Editing a nanobody against DNA polymerase III subunit beta

The target is DNA polymerase III subunit beta from Alphaproteobacteria.

Target sequence: MKLADVLATLKKAEPELRPHGVLHAGVFGSVARGENRHDSDIDIAVDLDDLTVLTIYDYAHVKNVVADLFDLPVDVVNRAALKPYLRDHVERELVYAF

Starting nanobody (both chains are numbered sequentially): EVQLVESGGGLVQPGGSLRLSCAASGGTLSGYVVGWFRQAPGKEREFVAAIRWRDGSTAYADSVKGRFTISADNSKNTAYLQMNSLKPEDTAVYYCAKMYAAIIEDWGQGTLVTVSS

Predicted complex (target, then binder):
């Protein structure tokens, strides 16, 4: 999938994602850089409401709902939980859908 | 490094009240969510209430809404759980937890609440 297709899919899903505590979602990695193959994983970063996503179970549900939007493997990361070095790296290429 | 110490548990009759305290030492609670969880005998630990330290916003499990109130005192680095209208099903060990991004970073040792005649 191309970056524009991933962003459009995420944007259309915003009303479904927000009740699960997703405040923002964006694309990083090879898709965001335009370097992906047709079978590449989709890397998505989320910003989460910390009174909606309270447990590991809540977070696992968020990952499942986001992954179900796509027919390819999806890697979902919580931007706030990344170590500073990794977070800086992700933020440099992150393209927000919403 | 941050230690959480729960206190205030005990034996109380149905309809009674207790206030639990969760005192933090060795670090600040700024930037975190503090939550109370409970575990009844033979059951899994379940969410009770949480407060976002920064702005005081709260969340409650449906089973305790209207009966329990979570609050925070930043000057004492302490969270409180006011438990009113207690029922036998509230009997459990109550745990305080410090959480960031759905990751529990620290637990207290627990305080026992028994609601019985």

All structures and effects here are computed predictions, not experimental measurements.

Step 1. The starting design is the first parent. M99E and Y100F edit CDR3, where Met99 grazes target Leu54 and Tyr100 grazes target Ala80. Once they are introduced, the predicted interaction weakens. No reliable pose emerges. A charge beside the target's leucine may be costly, though the lost tyrosine hydroxyl could also matter.

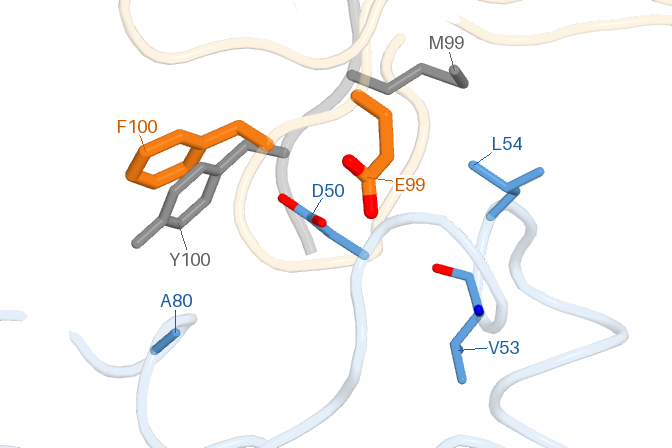
M99E and Y100F near target Leu54 and Ala80, with old side chains in gray, new ones in orange and target residues in blue. Each close-up shows one of several predicted models, with close polar atoms joined by dashes; the text counts only contacts that most of the models share.

Step 2. S57V and T58L replace two small CDR2 hydroxyl residues that lightly touch target Leu51. The predicted effect is unfavorable for binding. The variant cannot be placed with confidence, and such faint original contacts do not explain the loss.

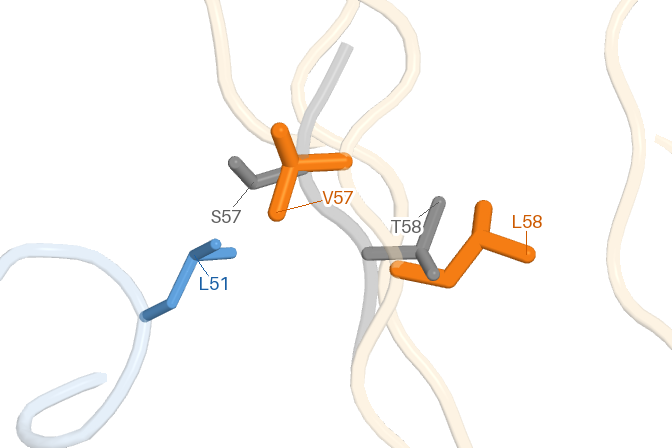
S57V and T58L beside target Leu51.

Step 3. V33N changes a CDR1 valine resting against target Asp50 and Leu51. R52Y replaces a CDR2 arginine that forms salt bridges with target Asp49 and Asp50 and also lies against Leu51. With both in place, the binder is predicted to fall far below the parent. Its position is uncertain. Tyrosine cannot balance two carboxylates, a likely cost, although Asn33 may contribute.

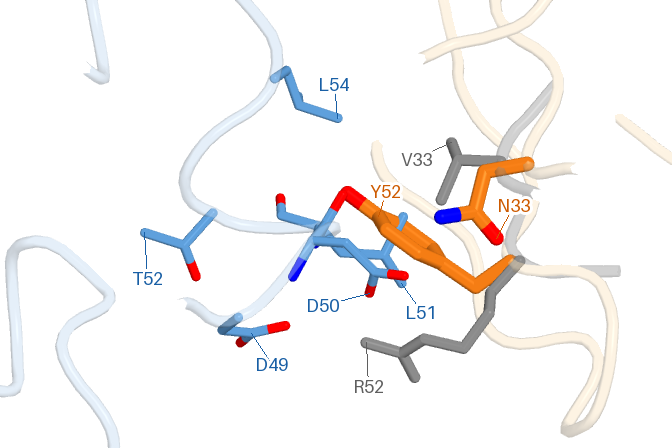
R52Y and V33N, laid onto the parent's pose, near target Asp49, Asp50 and Leu51.

Step 4. V33T adds a hydroxyl where Val33 meets target Asp50 and Leu51, and A102L enlarges a CDR3 alanine nestled against target Val53 and Thr55. Once these are introduced, modelled binding weakens. There is no dependable pose. Leucine's branched shape may fit this loop poorly, but the two edits are not separated.

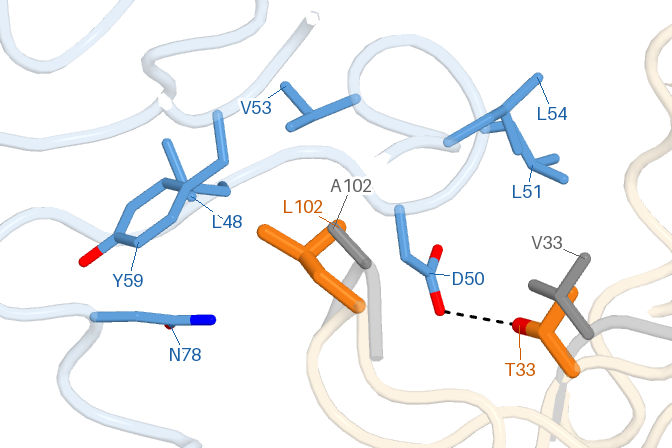
A102L and V33T among target Asp50, Leu51, Val53 and Leu54.

Step 5. S57L and T58N return to the CDR2 pair that brushes target Leu51. The computed effect on binding is unfavorable. The binding mode is unresolved. As in step 2, a hydrophobic residue at binder position 57 comes with the loss of Thr58, so either could be responsible.

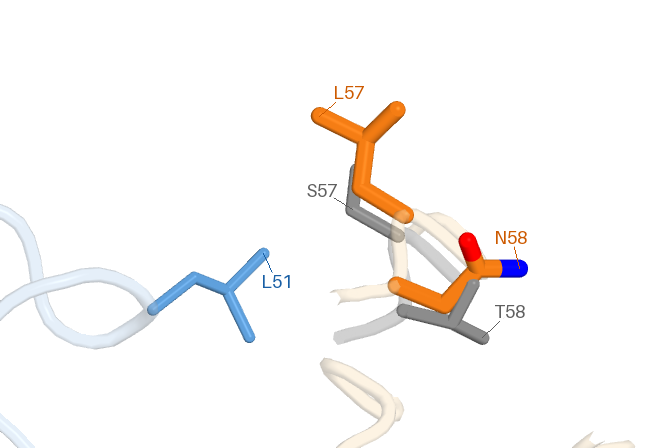
S57L and T58N next to target Leu51.

Step 6. A50G removes a CDR2 methyl group that skims target Leu51 and Leu54, while R52P replaces the arginine paired with target Asp49 and Asp50. With these in place, the binder greatly underperforms the parent in the prediction. No trustworthy pose results. The positive charge is gone, and glycine and proline may also distort the CDR2 backbone.

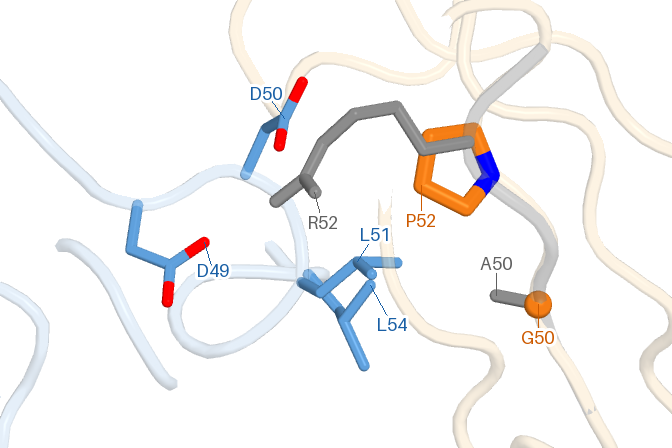
R52P and A50G, overlaid on the parent's pose, with target Asp49, Asp50, Leu51 and Leu54.

Step 7. A50F puts a ring where binder Ala50 grazes target Leu51 and Leu54, and Y100V removes the ring that grazes target Ala80. Once both are introduced, the predicted interaction weakens sharply. The complex is poorly defined. Phenylalanine may crowd the target's leucines, or valine may alter the shape of CDR3.

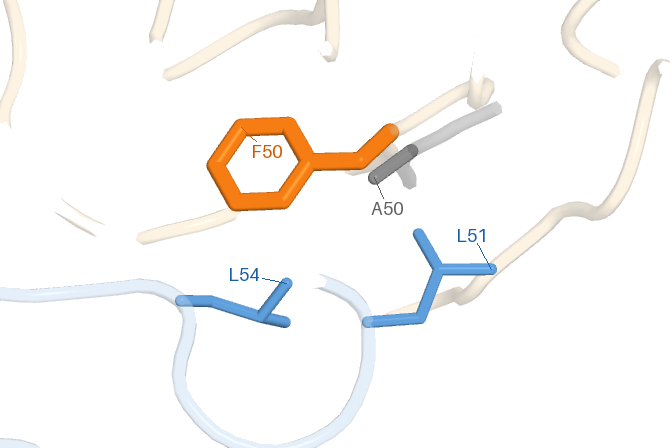
A50F facing target Leu51 and Leu54.

Step 8. S57Y enlarges the serine at the edge of target Leu51, and A102K lengthens the alanine against target Val53 and Thr55. The expected effect is strongly unfavorable for binding. No clear placement is found. A positive charge may suit this partly nonpolar patch badly, though the bulk of binder Tyr57 is another candidate.

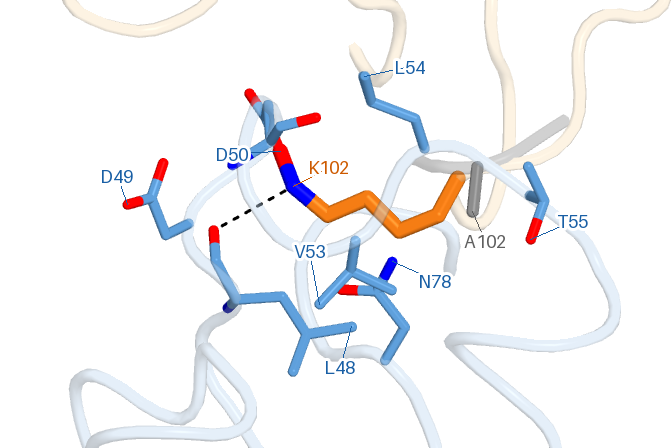
A102K near target Leu48, Val53, Thr55 and Asn78.

Step 9. V33L extends the valine against target Asp50 and Leu51, and S57V again replaces the serine near that leucine. With this pair in place, the binder is predicted to trail the parent. The pose is unreliable. Binder position 33 may have little spare room, but S57V also appears in the loss at step 2.

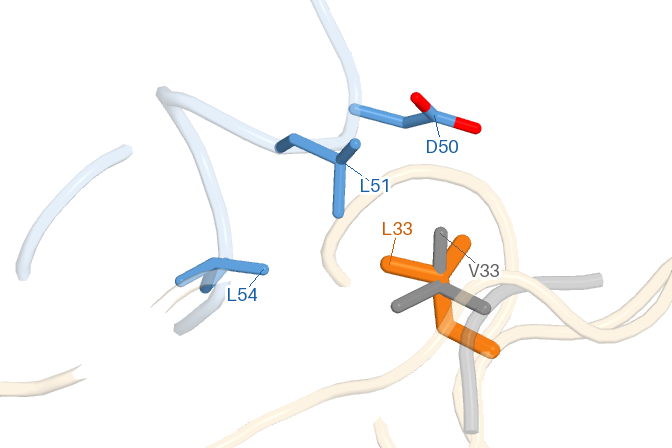
V33L beside target Asp50, Leu51 and Leu54.

Step 10. S57F replaces the serine brushing target Leu51, and A102G removes the methyl group touching target Val53 and Thr55. Once they are introduced, computed binding weakens. The variant has no settled position. Glycine plausibly gives up packing and loosens CDR3, although every replacement of binder Ser57 has also accompanied a loss.

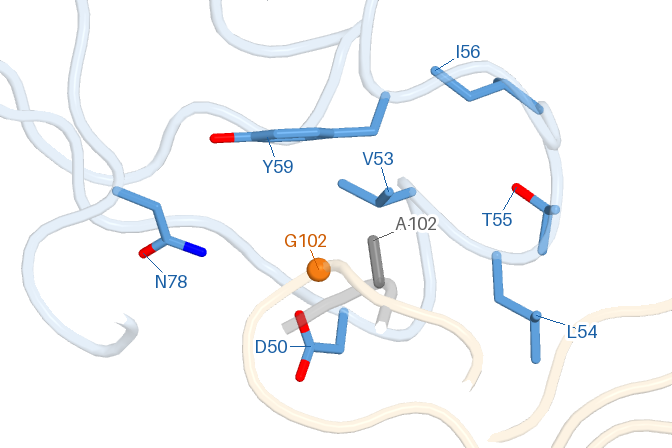
A102G near target Val53, Leu54 and Thr55.

Step 11. V33K and R52W replace the valine against target Asp50 and Leu51 and the arginine bridging target Asp49 and Asp50. The predicted effect on binding is severely unfavorable. No credible pose emerges. A lysine nearby apparently cannot stand in for the arginine, and both larger side chains may crowd the loop.

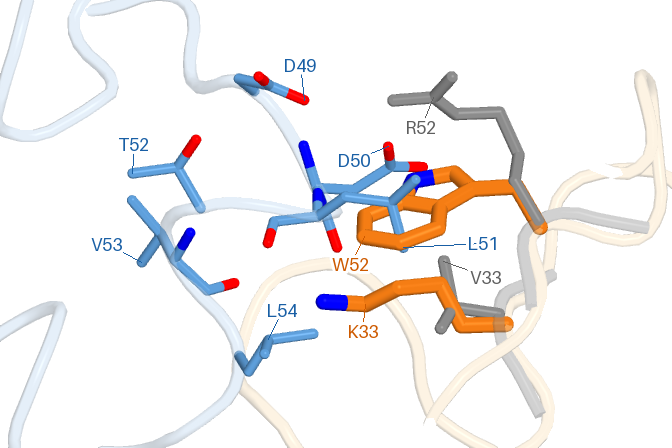
R52W and V33K, superimposed on the parent's pose, around target Asp49, Asp50 and Leu51.

Step 12. V33T revisits the contact with target Asp50 and Leu51, now with A102Y at the alanine against target Val53 and Thr55. With these in place, the binder is predicted to outperform the parent, and it becomes the new parent. Thr33 keeps only a light touch on the same residues. Tyr102 spreads across target Leu48, Val53, Leu54, Thr55, Ile56 and Tyr59, hydrogen bonds to target Asn78, and makes a backbone-to-backbone hydrogen bond with Val53. Binder Glu44 gains a hydrogen bond to target Tyr57, and binder Ala101 now meets target Asp50. Step 4 shares V33T, so tyrosine in place of leucine makes the difference, probably by combining reach with a polar tip.

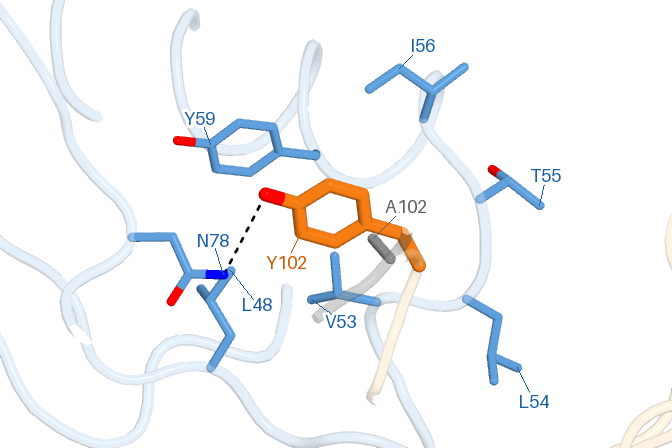
A102Y among target Leu48, Val53, Leu54, Thr55, Ile56, Tyr59 and Asn78.

Step 13. R52V removes the arginine bridging target Asp49 and Asp50, and A101I enlarges the CDR3 alanine against Asp50. Once both are introduced, the modelled interaction weakens greatly. The pose becomes uncertain. Losing the salt bridges is the likelier cause, though isoleucine's own effect is unknown.

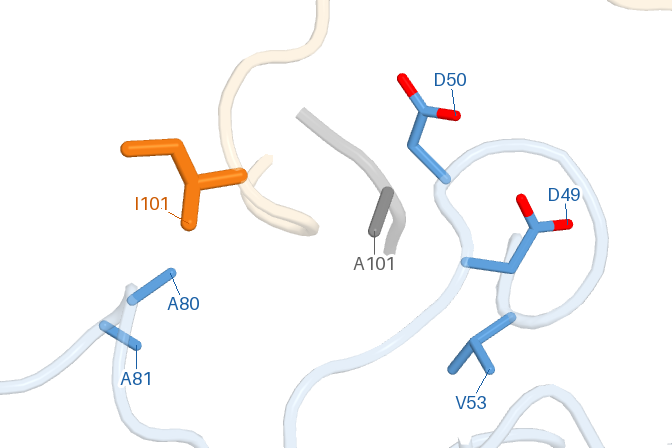
A101I, laid onto the parent's pose, near target Asp49, Asp50 and Val53.

Step 14. T33V restores valine where Thr33 skims target Asp50 and Leu51, and R52Q replaces the arginine paired with target Asp49 and Asp50. The computed effect is strongly unfavorable for binding. The binder cannot be reliably placed. Glutamine is long and polar but neutral, which suggests that the charge matters, although the reversion may contribute.

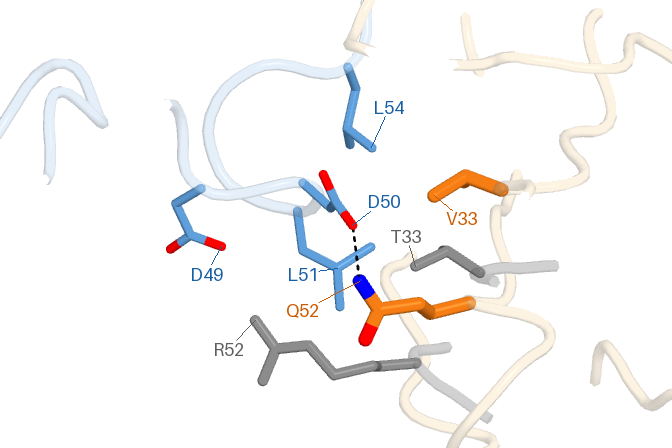
R52Q and T33V beside target Asp49, Asp50 and Leu51.

Step 15. R54S shortens a CDR2 arginine that only brushes target Asp50, and A101V enlarges the alanine resting on that aspartate. With both in place, the binder surpasses the parent in predicted binding, and both edits carry forward. Ser54 has no consistent target contact. Val101 reaches target Leu48 and Val53 as well as Asp50, while binder Tyr102 loses its packing against target Val53 and Leu54. Valine may fill the space better, but R54S could share the credit.

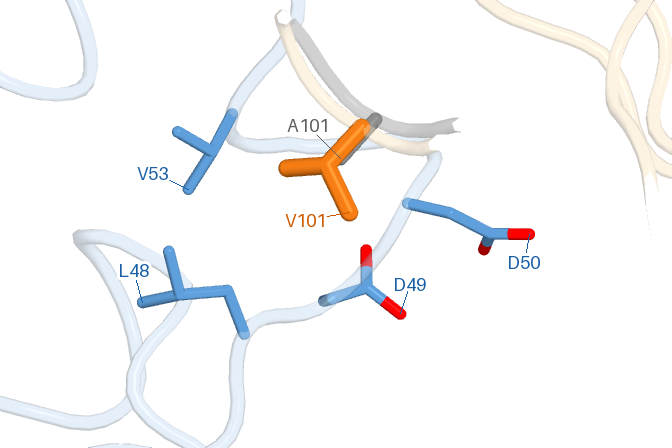
A101V against target Leu48, Asp50 and Val53.

Step 16. T33D replaces a threonine that, in this parent, hydrogen bonds to target Asp50. I103T changes a CDR3 isoleucine grazing target Asn78 and Ala81. Once they are introduced, the predicted interaction weakens drastically. No firm pose remains. Binder Asp33 probably repels the target's aspartate, and Thr103 offers less nonpolar surface.

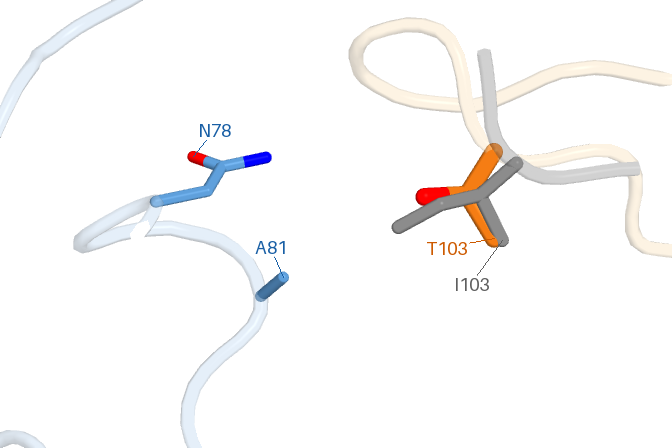
I103T, overlaid on the parent's pose, near target Asn78 and Ala81.

Step 17. V101T swaps a methyl for a hydroxyl on the valine touching target Leu48, Asp50 and Val53. The predicted effect is favorable for binding, and this variant becomes the parent. Thr101 keeps target Leu48 and Asp50 but loses Val53. The gain belongs to this lone edit, yet the contacts do not explain it. A hydroxyl may simply sit more comfortably beside the target's aspartate.

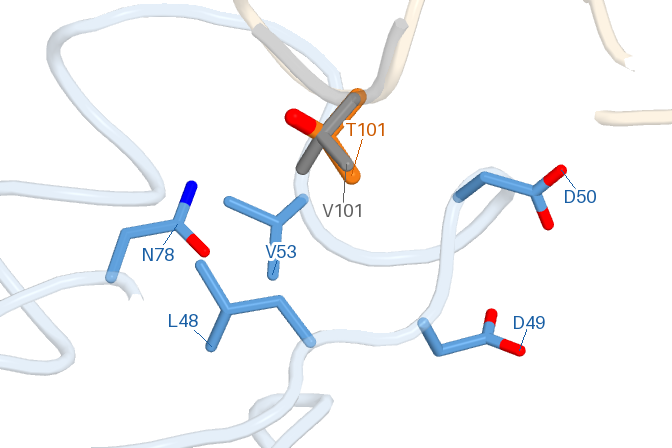
V101T among target Leu48, Asp50, Val53 and Asn78.

Step 18. T33S trims the threonine now lightly touching target Asp50 and Leu51. Y102E replaces the tyrosine that, in this parent, lies against target Val53, Thr55, Ile56 and Tyr59 and hydrogen bonds to target Asn78 and the Val53 backbone. With these in place, the binder is predicted to outperform the parent, and both are kept. Ser33 retains the light contacts. Glu102 loses target Val53 but preserves the other packing and the Asn78 bond. Binder Thr101 gains its own hydrogen bond to target Asn78, and binder Ile103 settles against target Ala80. The ring seems dispensable, and the added polar contact may help, though neither edit is tested alone.

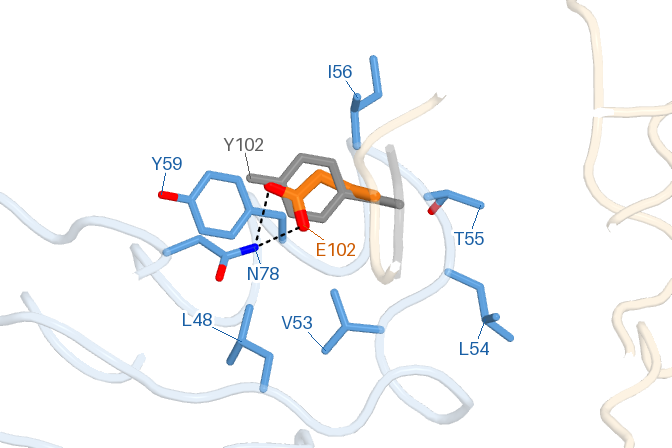
Y102E near target Thr55, Ile56, Tyr59 and Asn78.

The step 18 design is the best overall. It carries V33S, R54S, A101T and A102E relative to the start, with far better predicted binding and a confidently modelled interface.

Final sequence: EVQLVESGGGLVQPGGSLRLSCAASGGTLSGYSVGWFRQAPGKEREFVAAIRWSDGSTAYADSVKGRFTISADNSKNTAYLQMNSLKPEDTAVYYCAKMYTEIIEDWGQGTLVTVSS

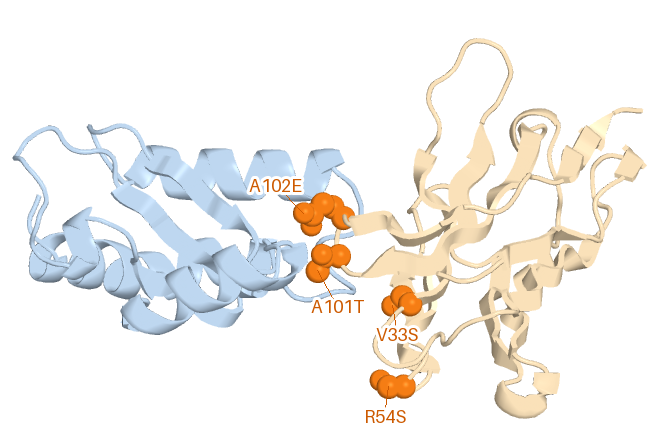
The final complex, with the target in pale blue, the binder in pale orange and side chains that differ from the start as orange spheres.

The predictions favor keeping binder Arg52 against target Asp49 and Asp50. Every variant lacking it fares far worse, although each carries a second edit. In CDR3, they favor threonine at 101 and, at 102, a long side chain with a hydrogen-bonding tip, such as glutamate or tyrosine, that reaches target Asn78 while lying along Thr55, Ile56 and Tyr59. A small hydroxyl residue suits binder position 33.

Nonpolar contacts complete the modelled interface: binder Phe47 and Met99 on target Leu54, binder Ala59 on target Leu51, and binder Tyr100 and Ile103 on target Ala80. Binder Glu44 adds a hydrogen bond to target Tyr57. On the evidence of paired edits only, the predictions disfavor charge at binder position 33, replacing Ala50, hydrophobic residues at 57, and leucine, lysine or glycine at 102.